The binder covered a mostly helical surface of YhjQ, a putative cysteine-rich protein from Nitrospira. A stretch rich in arginine and glutamate lay beside a hydrophobic patch lined with leucines.

Target sequence, possibly a single domain: MHQNNRTMTEQYKMCISACQSCAGICNTCSDDMIGMEPHGDRELMARCIRLCRECADICSLSVNWMNRLSPLAESLCRLCADVCDACAEACEQHAPHHELCGPCAEECRRCASICREMAGAAA

Starting minibinder, 68 residues: QDDADLPRLNDEEYVLQRIVVRLLREAGFRYVRADYARGILDREEMRRELAPVQAFYDRLERRIEAAR

Computed backbone of the complex, before any changes:
Amino acid sequence: MHQNNRTMTEQYKMCISACQSCAGICNTCSDDMIGMEPHGDRELMARCIRLCRECADICSLSVNWMNRLSPLAESLCRLCADVCDACAEACEQHAPHHELCGPCAEECRRCASICREMAGAAA
Amino acid sequence: QDDADLPRLNDEEYVLQRIVVRLLREAGFRYVRADYARGILDREEMRRELAPVQAFYDRLERRIEAAR
Repeated sequence: MHQNNRTMTEQYKMCISACQSCAGICNTCSDDMIGMEPHGDRELMARCIRLCRECADICSLSVNWMNRLSPLAESLCRLCADVCDACAEACEQHAPHHELCGPCAEECRRCASICREMAGAAA
Repeated sequence: QDDADLPRLNDEEYVLQRIVVRLLREAGFRYVRADYARGILDREEMRRELAPVQAFYDRLERRIEAAR
């Protein structure tokens, strides 16, 4: 009887996968930028590095809570989506200066959409 | 269409969101200071970049308070 209340839904699996992918590319993108000499708009570069790391942090935390089947996971994913959108915005602006920022922004936008869908479909 | 359309937060959700916002804000400050230490930012640029960190998380915190 109780075995099925711990079964992860397909929406949770999709959201976990999206958050893992987003955290991965955000960590790669930020680390790659840190290894480069600063040039151009250094404040925008630093903002992109920071938001990538914050986005990876909340994505990783969200994965943990979804894997635990926590009733709080959906609320956390709603915050995650906001951070992912902020990260995407910074990466879109920095993309002319760093080739990984375009793909990173795309993944952040995708992750934010999936997180909001999961949080809104909690019926 | 506005804050009234946001899902209400029960006490556990409120506490979680407040804690997570605080942790991310503190991490954001550390990341900005690390960029200064690495030479990516000079001191004035670091100081200017701290304000956007505060502003973003203040906005999230206001939404959390409105949803309580």

All structures and binding outcomes here came from computational prediction, not experiment. Each step mutated the binder and was compared with the parent sequence, meaning the best design up to that point.

## Step 1: Positions 35 and 48

With D35Q+R48E, the modelled interface deteriorated sharply, and the parent sequence was kept. Binder R48 had formed a salt bridge with target E43, whereas E48 put one negative charge beside another. Binder Q35 also gave up the aspartate's contact with target A46. Repulsion was a plausible cause, although the mutations were not tested apart.

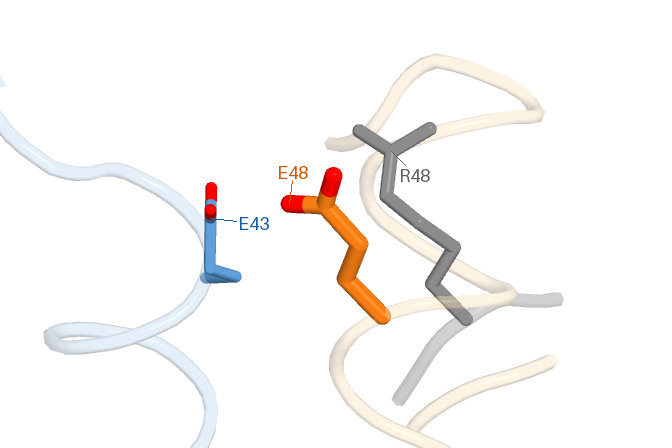
R48E beside target E43, with the old side chain in gray, the new one in orange and target residues in blue. The close-ups each come from a single predicted structure, whose polar contacts are dashed; the description keeps to bonds found in a majority of the models.

## Step 2: Positions 12, 63 and 64

E12Y+R63L+I64V was predicted to be severely damaging and was dropped. The variant could not be placed reliably on the target. Binder E12 and I64 had only grazed target L72 and L79, but R63 had made a salt bridge with target D82. Leucine cannot supply that charge, which may have contributed.

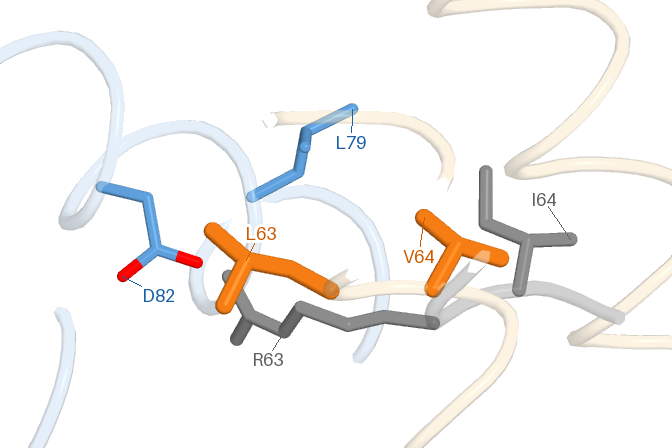
R63L and I64V with target L79 and D82.

## Step 3: Positions 16 and 53

L16A+V53A underperformed in silico, leaving the parent sequence unchanged. Binder L16 had rested against target W65 and L72, and the shorter alanine retained only W65. At binder position 53, alanine still reached target R50. Thinner coverage of the hydrophobic patch therefore seemed the likelier cost.

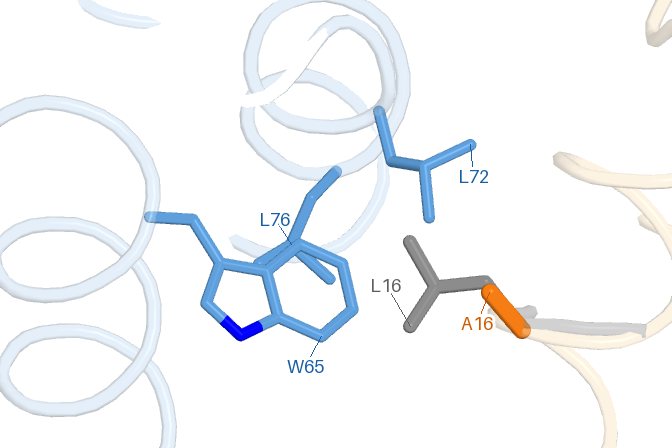
L16A with target W65, L72 and L76.

## Step 4: Positions 31, 38, 45 and 52

Y31D+R38L+E45Q+P52V underperformed by a wide margin and was discarded. No dependable binding arrangement emerged. Binder Y31 had lain along target R50, R53 and E54 and hydrogen-bonded to D57, so an aspartate there might have been repelled by the acidic neighbours. Binder R38's contact with target I34 and E45's salt bridge to target R42 were also at stake, while P52 had been peripheral.

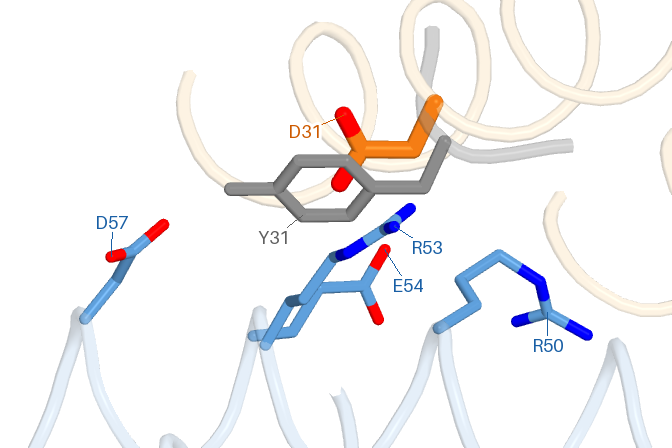
Y31D with target R50, R53, E54 and D57.

## Step 5: Positions 3, 31 and 45

D3F+Y31T+E45Q improved the modelled interface and became the parent sequence. Binder F3 reached target D82, where the aspartate had made no lasting contact. The compact T31 kept only target R50, while binder L24 and the G28 backbone engaged target E54. Binder Q45 surrendered the salt bridge to target R42 but stayed against E43 without a like charge. Any of these changes could have helped.

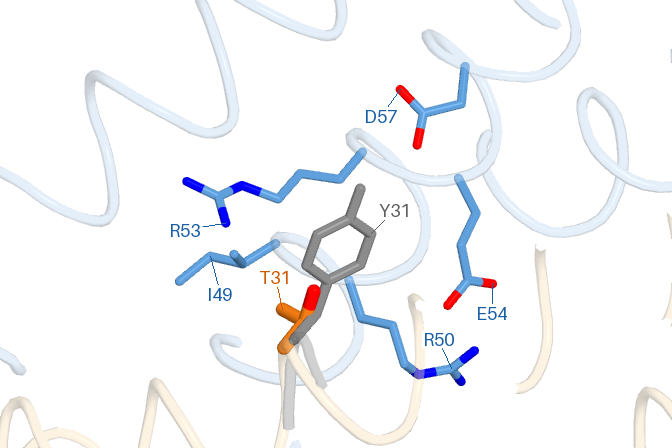
Y31T with target I49, R50, R53, E54 and D57.

## Step 6: Positions 16 and 35

L16M+D35L was predicted to be advantageous and was carried forward. Binder M16 preserved the leucine's contacts with target W65 and L72 and extended to S75 and L76. Binder L35 settled against target A46 and I49, which the aspartate had only brushed in the parent sequence. A flexible methionine and a nonpolar replacement for a charge probably suited these surfaces, though their shares of the gain were unresolved.

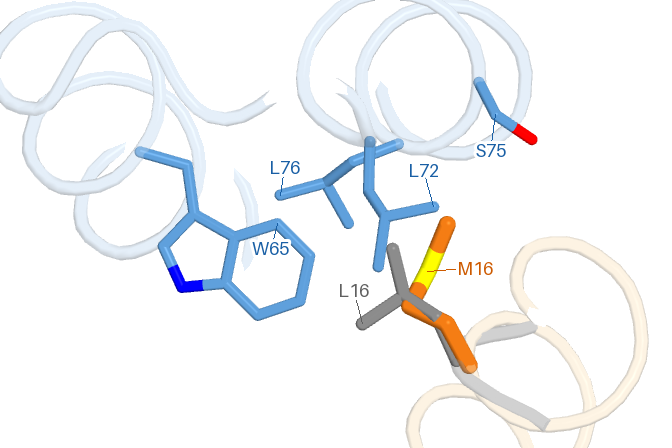
L16M with target W65, L72, S75 and L76.

## Step 7: Positions 12, 35 and 49

The modelled interface deteriorated greatly with E12I+L35Y+E49H, which was not retained. Its placement was too uncertain to read new contacts. Histidine at binder position 49 removed the charge that had paired with target R47, and tyrosine may have been too bulky for leucine's place by target A46 and I49. Binder E12 had contributed little contact.

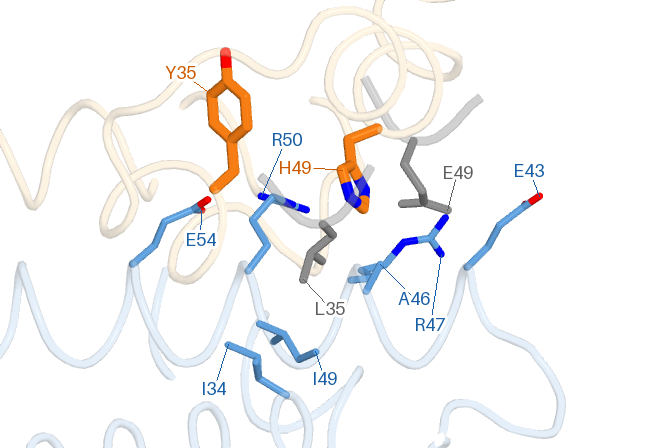
E49H and L35Y, overlaid on the parent's pose, with target residues including E43, A46, R47 and I49.

## Step 8: Positions 12, 17 and 40

E12D+Q17F+I40M was predicted to be damaging and was set aside. Binder Q17 had hydrogen-bonded to the side chain and backbone of target S75, whereas phenylalanine could only lean against that residue. Binder D12 gained contact with target L72, and M40 added target M45 while keeping its backbone bond to R42. The lost hydrogen bonds may have outweighed the extra packing.

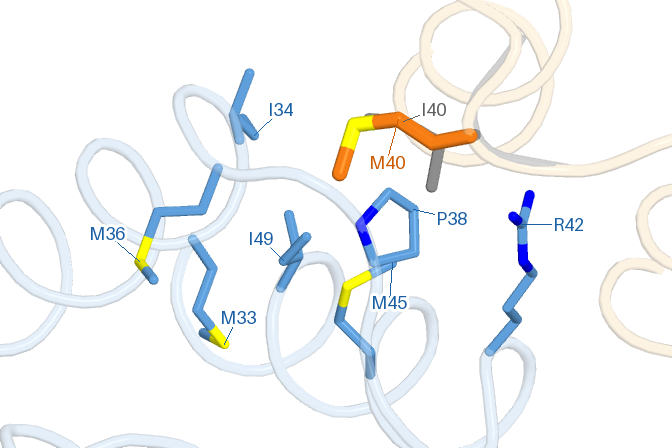
I40M with target residues including I34, P38, R42 and M45.

## Step 9: Positions 7 and 17

P7E+Q17W underperformed heavily in silico, so the parent sequence stood. Binder W17 maintained the hydrogen bonds to target S75 and added contact with R78 and L79. Binder E7 largely lost proline's contact with target R78, despite its complementary charge. Farther away, binder Q45, P52 and L60 lost contacts. The local changes did not readily explain so large a decline.

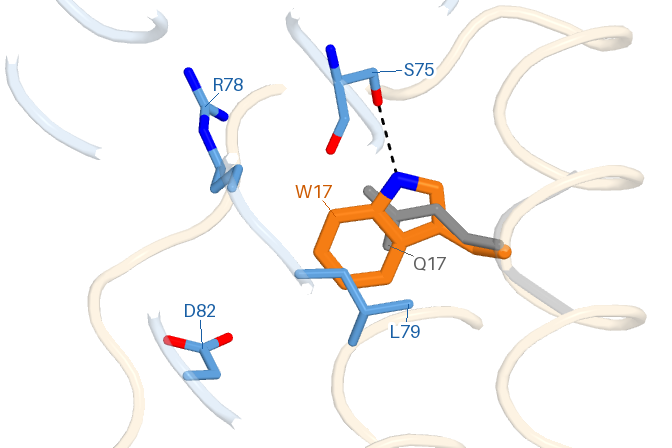
Q17W with target S75, R78, L79 and D82.

## Step 10: Positions 17 and 35

Q17R+L35F was predicted to be strongly damaging and was not adopted. Binder R17 still hydrogen-bonded to target S75 but brought its positive charge near R78. Binder F35 touched target A46 and I49, as leucine had, while nearby binder R38 and Q45 lost contact with target I34 and R42. Either repulsion in this pose or the ring's bulk could have been responsible.

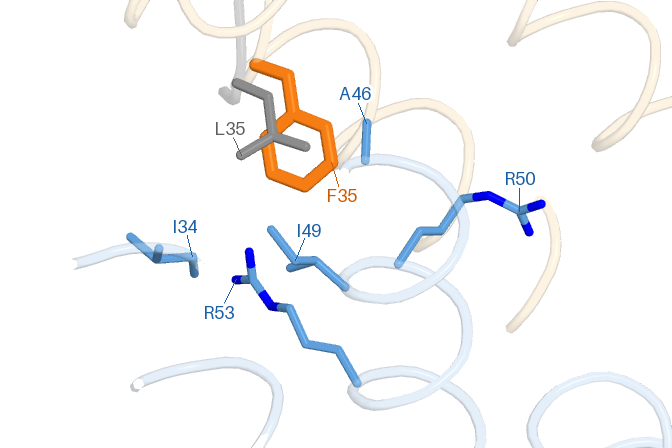
L35F with target I34, A46, I49, R50 and R53.

## Step 11: Positions 12, 13 and 41

E12R+E13F+L41A made the modelled interface deteriorate markedly and was abandoned. The prediction settled on no trustworthy complex. Binder E13 had sat against target S75, E12 at the edge of L72, and L41 against R42 and A46. A charge reversal, a new ring and a shortened loop side chain arrived together, so the cause remained open.

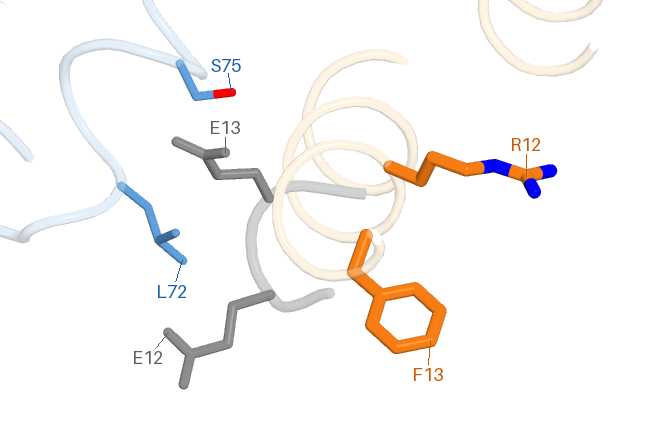
E13F and E12R, superimposed on the parent's pose, with target L72 and S75.

## Step 12: Positions 31, 35, 45 and 52

T31Y+L35A+Q45E+P52R was predicted to be tolerated, but without a clear gain it was not kept. Binder A35 withdrew from target A46 and I49, and Y31 took over both contacts, suggesting that neighbouring helical turns could cover for each other. Binder E45 restored a salt bridge to target R42, while R52 placed a like charge beside target R47. These effects may have cancelled.

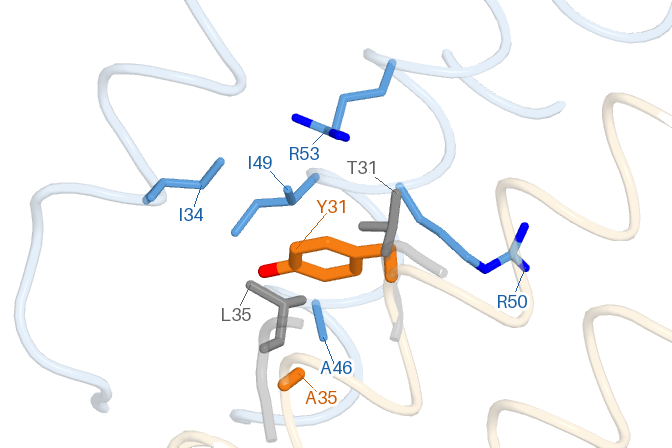
T31Y and L35A with target I34, A46, I49, R50 and R53.

## Step 13: Positions 13, 17, 21 and 52

E13G+Q17T+V21F+P52D fell far short of the parent sequence in silico and was rejected. Binder D52 formed salt bridges with target R47 and R50, and F21 kept valine's contact with target L79. However, binder G13 and T17 no longer engaged target S75, and M16 and V20 lost target L76. The new charge pairs apparently could not compensate for a loosened first helix.

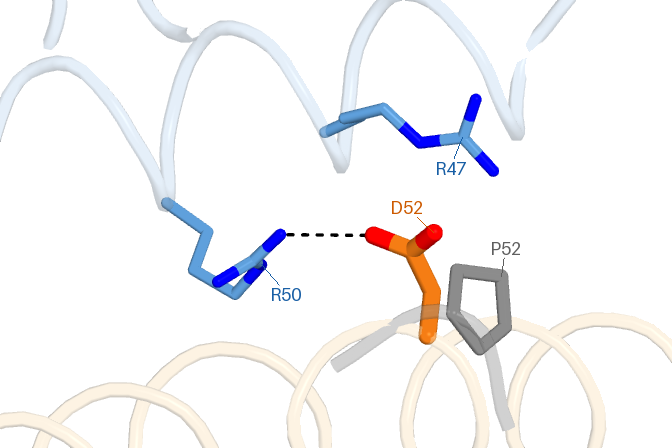
P52D with target R47 and R50.

## Step 14: Positions 6, 13, 16 and 35

L6F+E13D+M16F+L35V was predicted to be highly damaging, and the parent sequence remained. No credible pose was obtained. Binder M16 had spanned target W65, L72, S75 and L76, a surface that a rigid ring might follow poorly. Shortening binder residues 13 and 35 also risked their contacts with target S75, A46 and I49, while L6F altered a residue adjoining target R78.

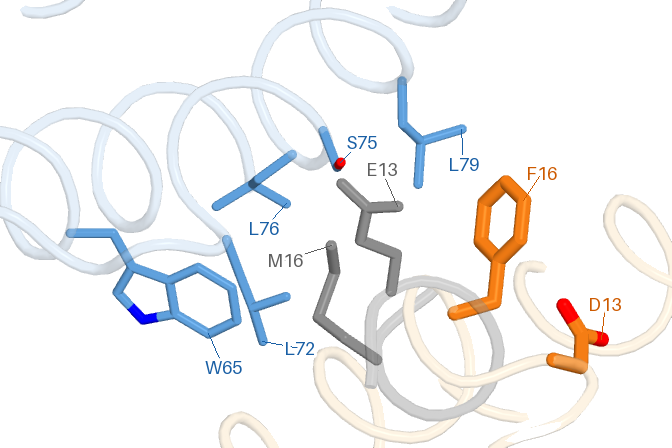
M16F and E13D with target W65, L72, S75, L76 and L79.

## Step 15: Positions 40 and 57

I40L+Y57A left the modelled interface about as good as before and was not carried forward. Binder L40 retained target I34 and P38, added M45, and kept the backbone bond to R42, which needs no particular side chain. Binder A57 lost tyrosine's hydrogen bond and packing with target E54. That interaction seemed dispensable here, unless gains elsewhere masked its loss.

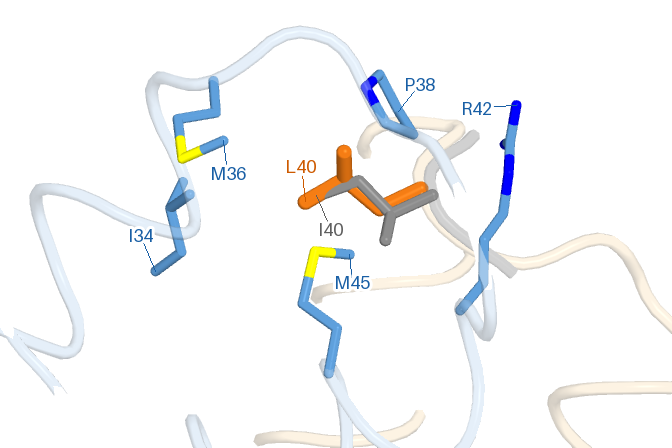
I40L with target I34, M36, P38, R42 and M45.

## Step 16: Positions 21, 32 and 57

V21P+V32D+Y57W underperformed drastically in silico and was discarded. The binder's position could not be established. Binder V21 had touched target L79 from within the first helix, which proline, lacking a backbone NH, could have distorted. Binder V32 had only skimmed target R50, and tryptophan at 57 replaced the tyrosine bonded to target E54 with something larger.

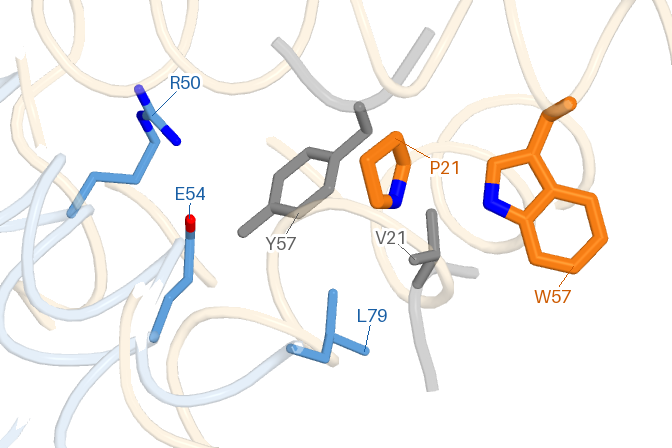
Y57W and V21P, laid over the parent's pose, with target R50, E54 and L79.

## Step 17: Positions 17, 20 and 57

With Q17L+V20I+Y57E, the modelled interface deteriorated steeply, and the parent sequence was retained. Binder L17 touched target S75 and L76 but lacked glutamine's hydrogen bonds. Binder I20 exchanged target L79 for L61, while M16 and V21 also lost contacts. Binder E57 faced target E54 with a like charge, plausibly a greater cost than simply removing the tyrosine.

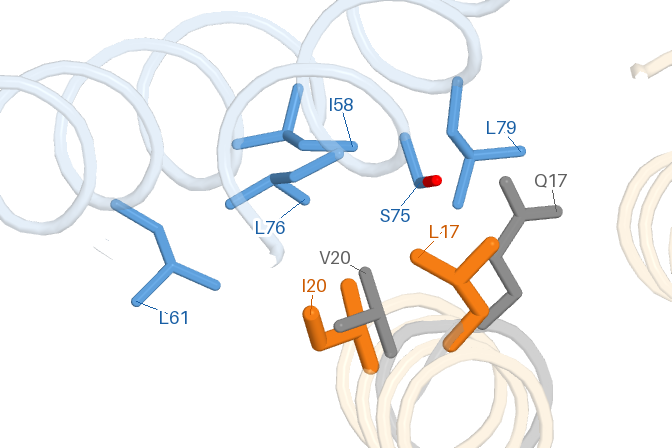
V20I and Q17L with target I58, L61, S75, L76 and L79.

## Step 18: Positions 3, 37, 46 and 59

F3L+A37R+M46E+R59Y was predicted to be tolerated, performing much like the parent sequence, which stayed in place. Binder positions 37, 46 and 59 made no persistent target contact before or after. Binder L3 lost phenylalanine's contact with target D82, suggesting that this part of the N-terminal loop contributed little.

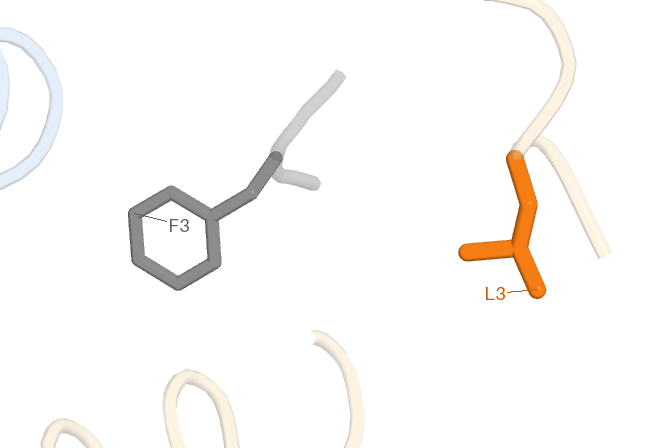
F3L, with the old binder laid onto the new pose and no target residue near enough to draw.

## Step 19: Positions 5, 17, 52 and 53

D5G+Q17R+P52A+V53A outperformed the parent sequence in silico and replaced it. Binder R17 hydrogen-bonded to target S75, lay along R78 and L79, and reached the backbone of A123. Binder G5 made no stable contact, but F3, L6 and P7 left target D82 and R78, perhaps making room for the arginine. Binder A52 drew back from target R47, while A53 kept R50. Q17R and V53A had each appeared in an underperforming variant, so their effects probably depended on the accompanying mutations.

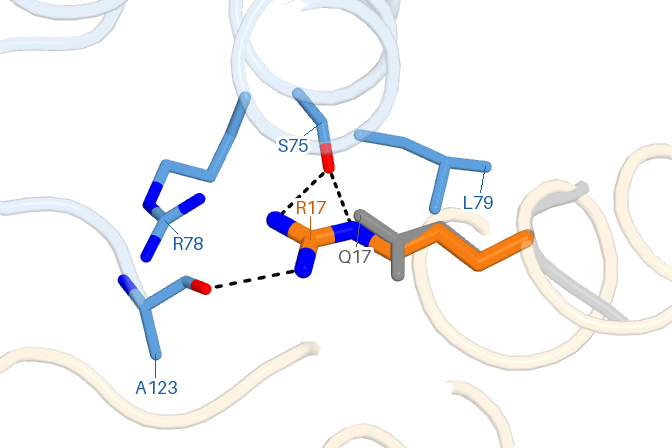
Q17R with target S75, R78, L79 and A123.

## The resulting design

The best design combined the mutations of steps 5, 6 and 19. It far outperformed the starting binder in silico, with a confidently predicted interface.

Final sequence: QDFAGLPRLNDEEYVMRRIVVRLLREAGFRTVRALYARGILDREQMRRELAAAQAFYDRLERRIEAAR

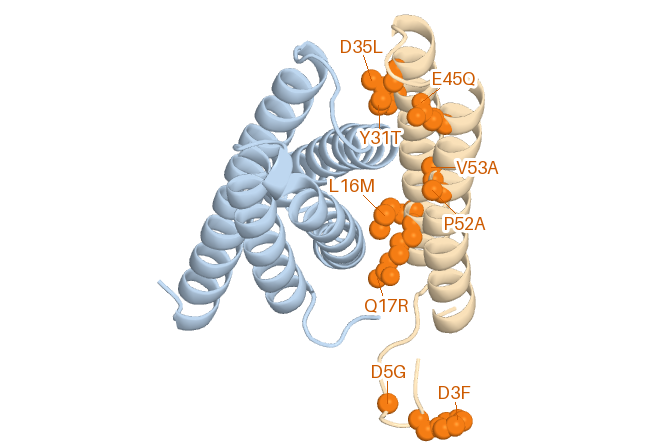
The whole final complex, with the target in pale blue, the binder in pale orange and side chains differing from the start as orange spheres.

## What the predictions favored

On the hydrophobic patch, the predictions favored a flexible methionine at binder position 16 against target W65, L72 and L76, with valines at 20 and 21 covering target L76 and L79. Binder position 17 appeared to need a long hydrogen-bonding side chain for target S75, either glutamine or, in the right setting, arginine. Hydrogen bonding alone was insufficient, as the tryptophan variant showed. Farther along, target A46 and I49 were best covered by binder L35 alongside a small T31, although Y31 with A35 offered an alternative.

Around these contacts, the favored design matched the target's charges: binder R48 with target E43, binder E49 with target R47 and R50, and binder R63 with target D82. Neutral Q45 sat beside target E43, and the backbone of binder residues 39 and 40 held target R42. Binder F56 and L60 added packing against target V83, A86 and D82.

Because mutations came in groups, the warnings remained inferences. The predictions disfavored variants with acids facing target E43 from binder position 48 or target E54 from 57, aromatic rings at 35, alanine or phenylalanine at 16, side chains at 17 that lost the S75 hydrogen bonds, and proline within the first helix.